Designing a minibinder for an RCK N-terminal domain-containing protein

The target is an RCK N-terminal domain-containing protein from Candidatus Nanohaloarchaea.

Target sequence: MFETVAIGFATTTLIAHLVEDREQYIFDKIFSQYDLDSEKSYVPNDIENHVILAGYDWKTKDLEKVVDNDVIVADYSLERIQDAEEKDLPHVLADLHSDEAWEKLEVEKASVIVSAIDDSKLVHKIEGLDVEAEKIVLTSDSDEVRDELREMLSEALK

Starting binder sequence: SSSFENYSLEEKKSRIFLVMRAILNYLRERLGIPEEDIPEIVRLMLEEVSDEEIEIMAKGIREGSREDKEKFLIIMARALAKVEEKLAQ

A model of the two together, with the target as the first chain:
């Protein structure tokens, strides 16, 4: 959360100033990575009974190795999506607060949704989805979180 | 490409969110913004952007000219300033 009013005016001035040539190059690179016509997602056409990993960080990485189901990774971080792509996993680069993201994930056909993201608005969004998939939401940062997620996922898929 | 008119307003907003998040993340240390706060700040910024401005910003991220990308950044800067003003109250 923002804690200080002093940042506002400096922030506006700074951002306007950052259209200079050097910063423009960096922003152009960002713009090209997220071009509307550039697809940064891959979901197989016939996917069903899959596990959706909402967030692909240290808590959820490698969960795909403990299930027989197809797995889709969803994240808004291009780097985390690239991690999933390197493992040949289906993936969606998206803002998970949007309904469009969940449509791309084929959530109506999913068996389980797993989220370890510590974002209360996202937790509320997931828990409010009107879908048959079981929802595993665990926001703990404890070292045991990975083992707890594995256990919950195994139980959900019985 | 010619598919620009086929994107819904929500699809445009979703992509603008990702671009603003990436830009703000690049700037975060200069601005003193914790990384974990960025998604909420960007969502609040989008609430300060009109549907007309969404169309302008979307043009900037779809093979837009330098001028179109500058318009994106100007709208973003105004929206961020508005969010910071409201949070300071």

Every structure and binding outcome here comes from computer prediction, and none has been measured.

What happens when the binder receives L18Y in helix 1 and K69Y in helix 4? Predicted affinity is lower than for the starting design, which stays the parent, the design on which each round builds. The binder's Leu18 rests against the target's Tyr34, Tyr76 and Ala94, while its Lys69 forms a salt bridge with target Asp28 and lies against Phe31. The variant cannot be placed reliably. Crowding at position 18 or the lost charge at 69 could be responsible.

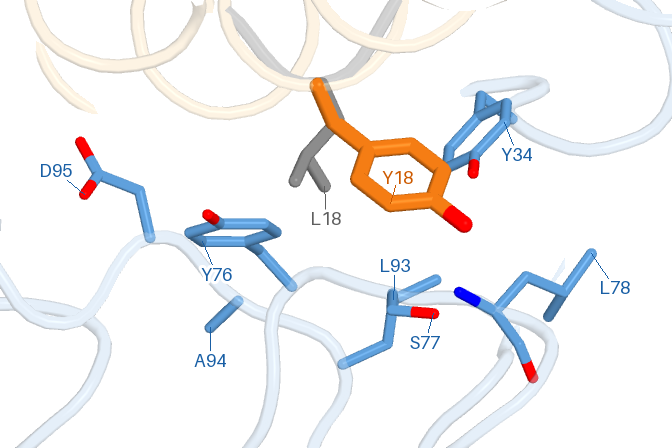
L18Y, with the variant laid onto the earlier pose, showing the old side chain in gray, the new one in orange and target residues including Tyr34, Tyr76 and Ala94 in blue. Here and below, any dashes link polar atoms that lie close in one sampled model; only those that persist from model to model count as bonds in the text.

How does Y26H, in helix 1, fare? It scores level with the parent and is not kept. The binder's Tyr26 hydrogen bonds to the target's Glu23 and leans on Glu23, Ile26 and Phe27. Histidine retains the hydrogen bond and the contact with Ile26, which suggests that a smaller polar ring can do much of the same job.

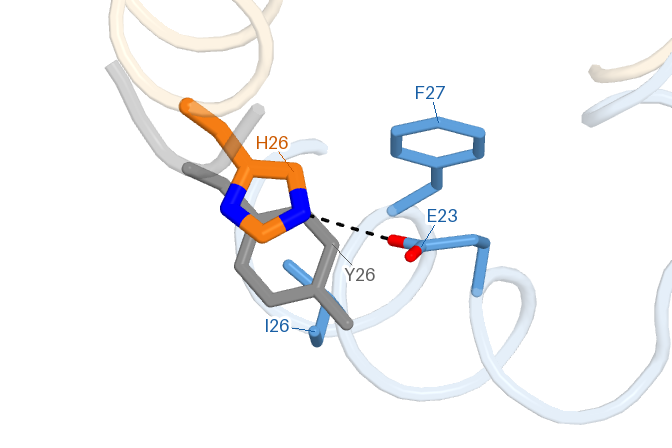
Y26H beside the target's Glu23, Ile26 and Phe27.

What do R30Y, K69E and L87Y do together? The modelled interface deteriorates, and the parent stands. These replacements remove the binder's salt bridges from Arg30 to target Glu23 and from Lys69 to target Asp28, and alter the leucine that touches target Phe2. No dependable pose emerges. A glutamate facing Asp28 would plausibly be repelled, but this round cannot single it out.

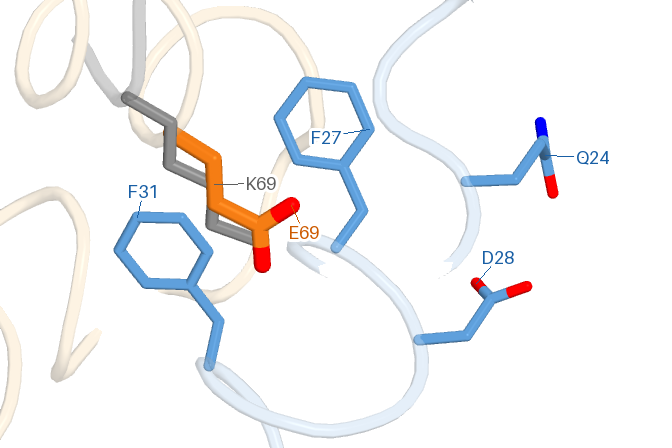
K69E near the target's Gln24, Phe27, Asp28 and Phe31.

Does S1Y, at the binder's N-terminus, make a difference? Predicted affinity is about the same, so the serine stays. Ser1 only grazes the target's Asp37, and the tyrosine finds no lasting partner. A large side chain seems to offer little on a terminal loop with no surface to settle against.

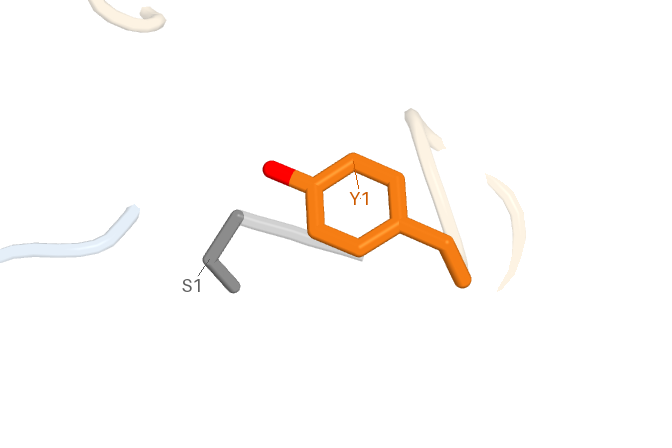
S1Y, with the old binder laid onto the new pose and no target residue close enough to draw.

What about S14D in helix 1 with A77N in helix 4? The pair neither gains nor loses by the score and is set aside. The binder's Ser14 brushes the target's Ser98 and Glu100, and aspartate puts a like charge near that glutamate. Binder Asn77 reaches target Ile15, where alanine had no stable contact, while binder Leu73 loses target Phe27. These effects may cancel, or each may be small.

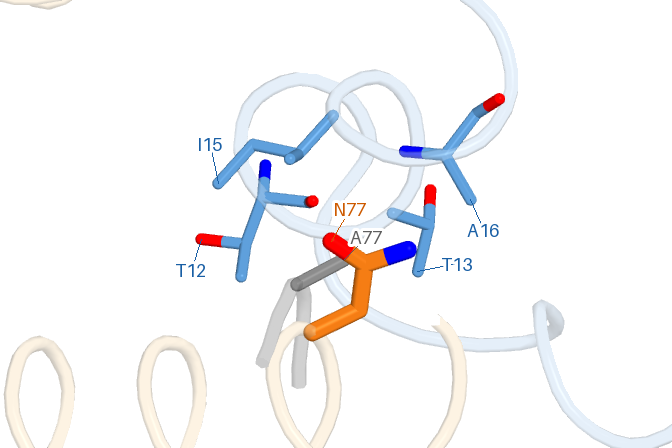
A77N near the target's Thr12, Thr13, Ile15 and Ala16.

What follows from A22G, within helix 1? The variant is inferior by the score and is dropped. The methyl group of the binder's Ala22 sits against the target's Ile30 and Tyr34, and with glycine the complex has no convincing arrangement. Glycine removes that packing and also makes a helix more flexible, so either effect may explain the loss.

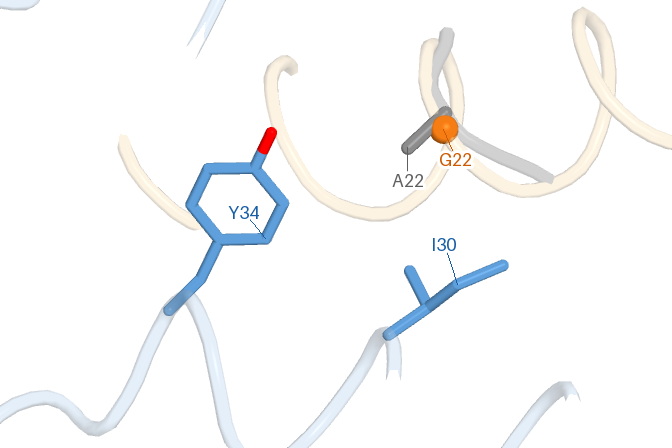
A22G beside the target's Ile30 and Tyr34.

How does the binder respond to L18I and R66E? It scores below the parent, which is retained. Its position is uncertain, so only the old contacts can guide us. Isoleucine branches closer to the backbone than leucine and may fit less well among the target's Tyr34, Tyr76 and Ala94. Meanwhile, binder Arg66, which paired with target Asp21 and touched Gln24, has its charge reversed beside an acidic surface. Either could be costly.

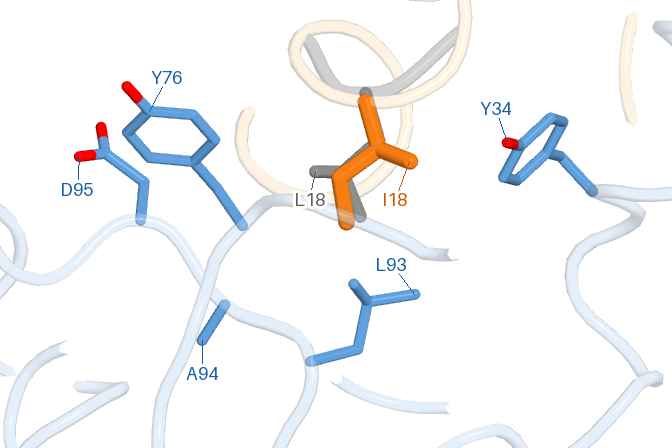
L18I among the target's Tyr34, Tyr76, Leu93, Ala94 and Asp95.

What does G64Q do in the loop between helices 3 and 4? Predicted affinity is higher, and this variant becomes the parent. The binder's Gly64 made no regular contact, whereas glutamine lies against the target's Phe31 and hydrogen bonds to its backbone. Binder Glu63 also ceases to sit close to the like-charged target Asp35. Glutamine probably suits the spot because it combines reach with an uncharged hydrogen-bonding tip.

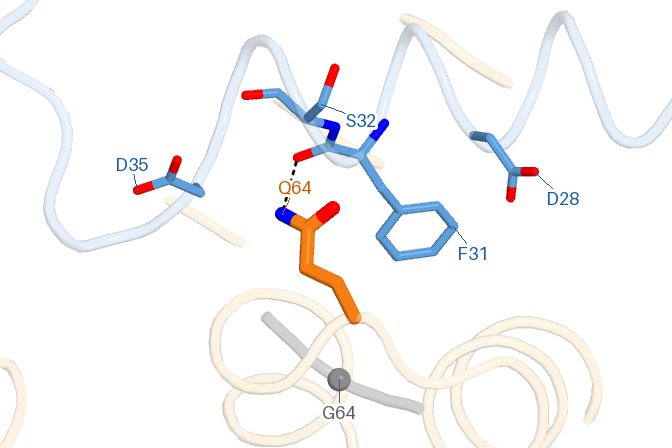
G64Q near the target's Asp28, Phe31, Ser32 and Asp35.

What comes of R15A in helix 1 with R43S and L44D in helix 2? The modelled interface improves, and all three are carried forward. Binder Ala15 still touches the target's Leu36 but gives up arginine's contact with Tyr34 and its hydrogen bond to the Asp35 backbone. Binder Ser43 stays against target His97, trading a hydrogen bond there and a salt bridge with Asp119 for a hydrogen bond to Lys121. Binder Asp44 leaves target Phe2 and forms a salt bridge with Lys121, which binder Glu40 relinquishes. Reorganizing around this lysine may help, although the individual contributions are unknown.

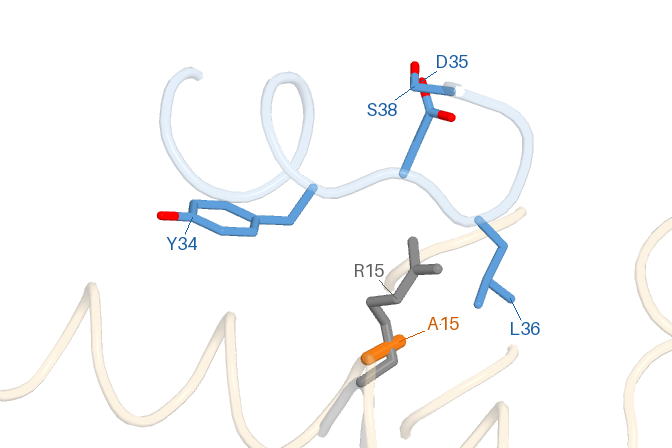
R15A near the target's Tyr34, Asp35, Leu36 and Ser38.

How do S2R, N25E and E70N compare with the parent? Together they score above it and form the new parent. Their own contacts explain little: binder Arg2 just reaches target Asp37, binder Glu25 has no regular partner, and binder Asn70 skims target Val19 where glutamate skimmed Leu18. Elsewhere, binder Leu27 meets target Leu18, and binder Arg66 gains packing with target Gln24 and a salt bridge with Asp28. The benefit may therefore be indirect.

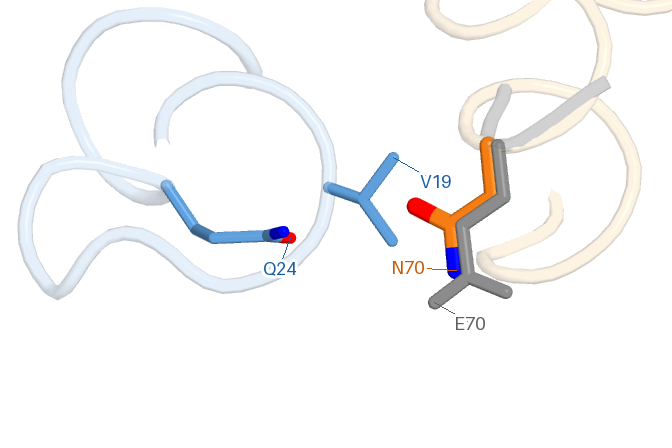
E70N near the target's Val19 and Gln24.

What is the effect of S14N with R66Q? This design is superior by the score and takes over as the parent. Where serine made only glancing contact, the binder's Asn14 rests on the target's Ala94 and hydrogen bonds to the Asp95 backbone. Binder Gln66 preserves a hydrogen bond to target Gln24 but loses the salt bridge with Asp28. A neutral amide at 14 may suit this acidic neighborhood better than the earlier aspartate, though neither was tried alone.

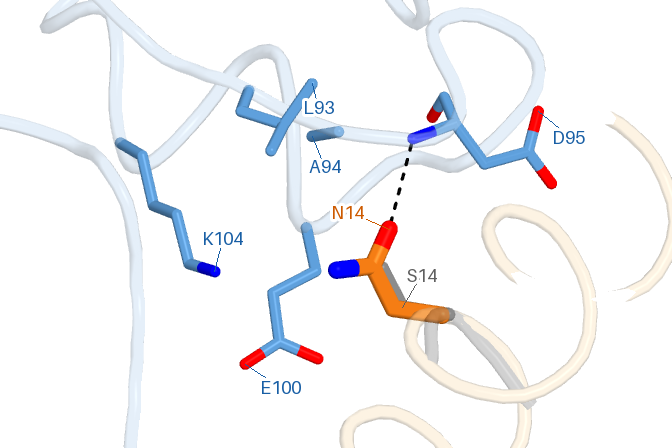
S14N near the target's Leu93, Ala94, Asp95, Glu100 and Lys104.

Does I38V, in helix 2, matter? Predicted affinity rises, and the replacement is kept. Neither side chain consistently touches the target, so direct contact does not explain the result. Binder Ile23 now reaches target Phe31, and binder Gln64 adds a hydrogen bond to the backbone of target Tyr34. Removing one carbon may let the binder's helices settle differently.

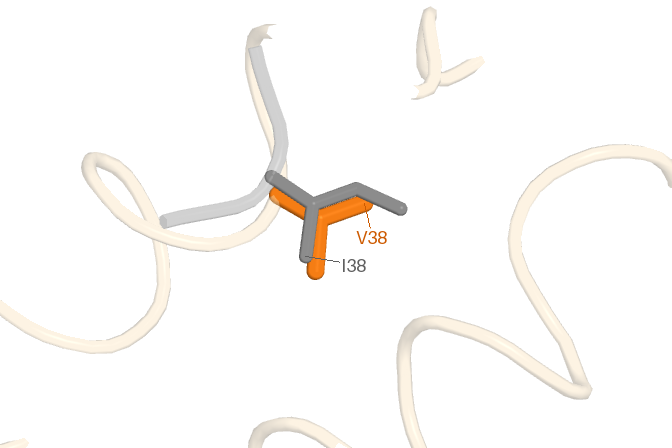
I38V, with no target residue close enough to draw.

What happens with Y7F, in the loop before helix 1? It scores far below the parent and is discarded. The binder's Tyr7 lies against the target's Leu36 and Asp37 and hydrogen bonds to Asp37, whereas phenylalanine keeps only Leu36. Hydrogen bonds from binder Arg21 and Gln64 to the backbones of target Tyr76 and Tyr34 also disappear. Since only a hydroxyl is removed, that group likely helps hold the wider interface in place.

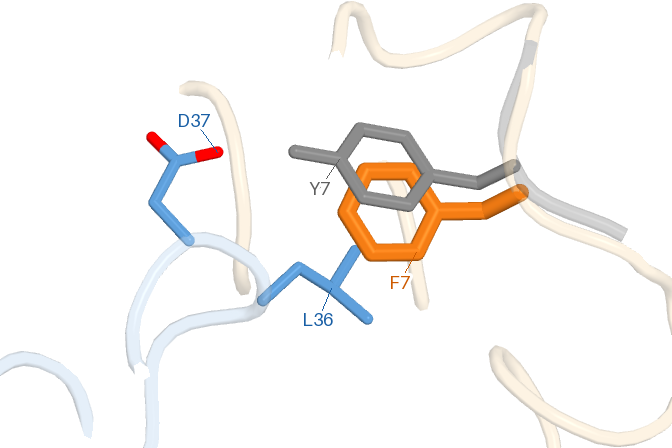
Y7F beside the target's Leu36 and Asp37.

How do N14H, A77L and E85Q perform? Predicted affinity is much lower, leaving the parent unchanged. In the parent, binder Asn14 engages the target's Ala94 and Asp95, binder Ala77 touches target Leu14, and binder Glu85 hardly reaches target Ile7. The variant has no trustworthy pose. Histidine may disturb the backbone hydrogen bond, or leucine may crowd its site, but the causes cannot be separated.

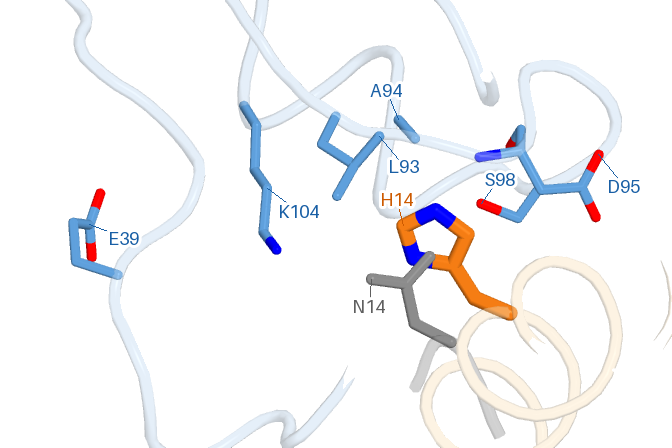
N14H near the target's Leu93, Ala94, Asp95 and Ser98.

What results from L31T in helix 1 and E40D in helix 2? The modelled interface deteriorates sharply, and neither is kept. Binder Leu31 rests on the target's Ala10 and Thr13, while threonine touches Phe9 and Ala10. Binder Asp40 retains glutamate's hydrogen bond to target Ser120 and adds bonds to the Ser120 and Lys121 backbone, but now presses against the like-charged Asp119. Binder Ile23 also loses target Phe31. Repulsion or poorer nonpolar packing may outweigh the added hydrogen bonds.

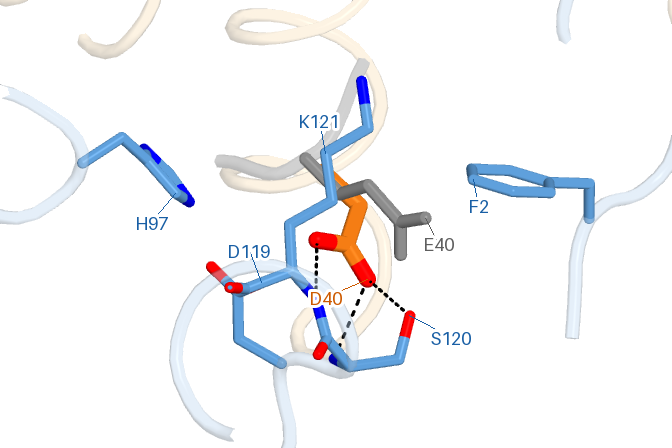
E40D near the target's His97, Asp119, Ser120 and Lys121.

What do K59R and I61V, both in helix 3, change? Predicted affinity holds roughly steady, and the parent remains. Neither lysine nor arginine at binder position 59 holds a contact with the target. Binder Val61 keeps isoleucine's contact with target Asp35 and adds Phe31, while binder Gln64 loses its bond to the target's Tyr34 backbone. These conservative replacements appear to be tolerated.

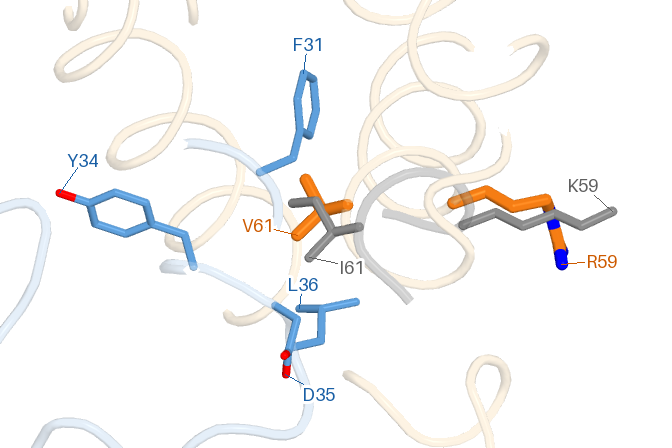
I61V and K59R, with the target's Phe31, Tyr34, Asp35 and Leu36.

The best design overall comes from the I38V round and carries S2R, S14N, R15A, N25E, I38V, R43S, L44D, G64Q, R66Q and E70N. It scores far above the start, and its interface is predicted with confidence.

Final binder sequence: SRSFENYSLEEKKNAIFLVMRAILEYLRERLGIPEEDVPEIVSDMLEEVSDEEIEIMAKGIREQSQEDKNKFLIIMARALAKVEEKLAQ

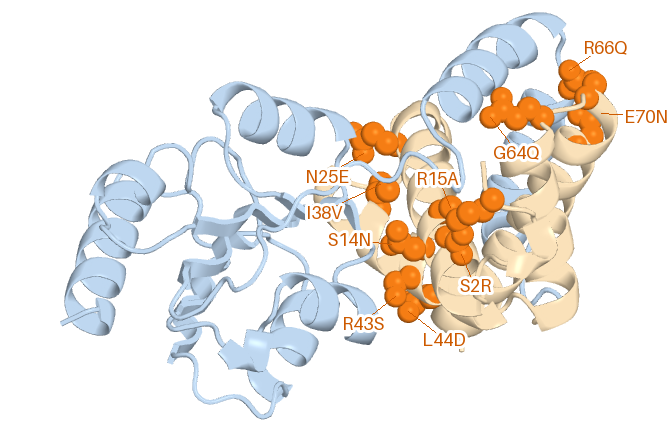
The whole final complex, with the target pale blue, the binder pale orange and side chains that differ from the start as orange spheres.

For this target, the predictions favor a nonpolar face on helix 1, with binder Phe17, Leu18, Val19, Ala22 and Ile23 covering the target's Phe27, Ile30, Phe31, Tyr34, Tyr76 and Ala94. Around it, they favor well-placed hydrogen bonds. The clearest cases are binder Tyr7, whose hydroxyl meets target Asp37, and binder Gln64, which reaches the backbone of target Phe31 and Tyr34. Binder position 26 accepts tyrosine or histidine facing target Glu23.

With less certainty, because the evidence comes from combined replacements, they favor asparagine at binder position 14 by the target's Asp95 backbone, serine and aspartate at 43 and 44 by target Lys121, and positive side chains at 30 and 69 opposite target Glu23 and Asp28. Valine at binder position 38 appears to help indirectly.

The predictions argue against phenylalanine at binder position 7 and glycine at 22. They also suggest caution with reshaping binder Leu18 or Leu31, enlarging the side chain at 14 beyond asparagine, or bringing acidic side chains close to the target's Asp21, Asp28 and Asp119.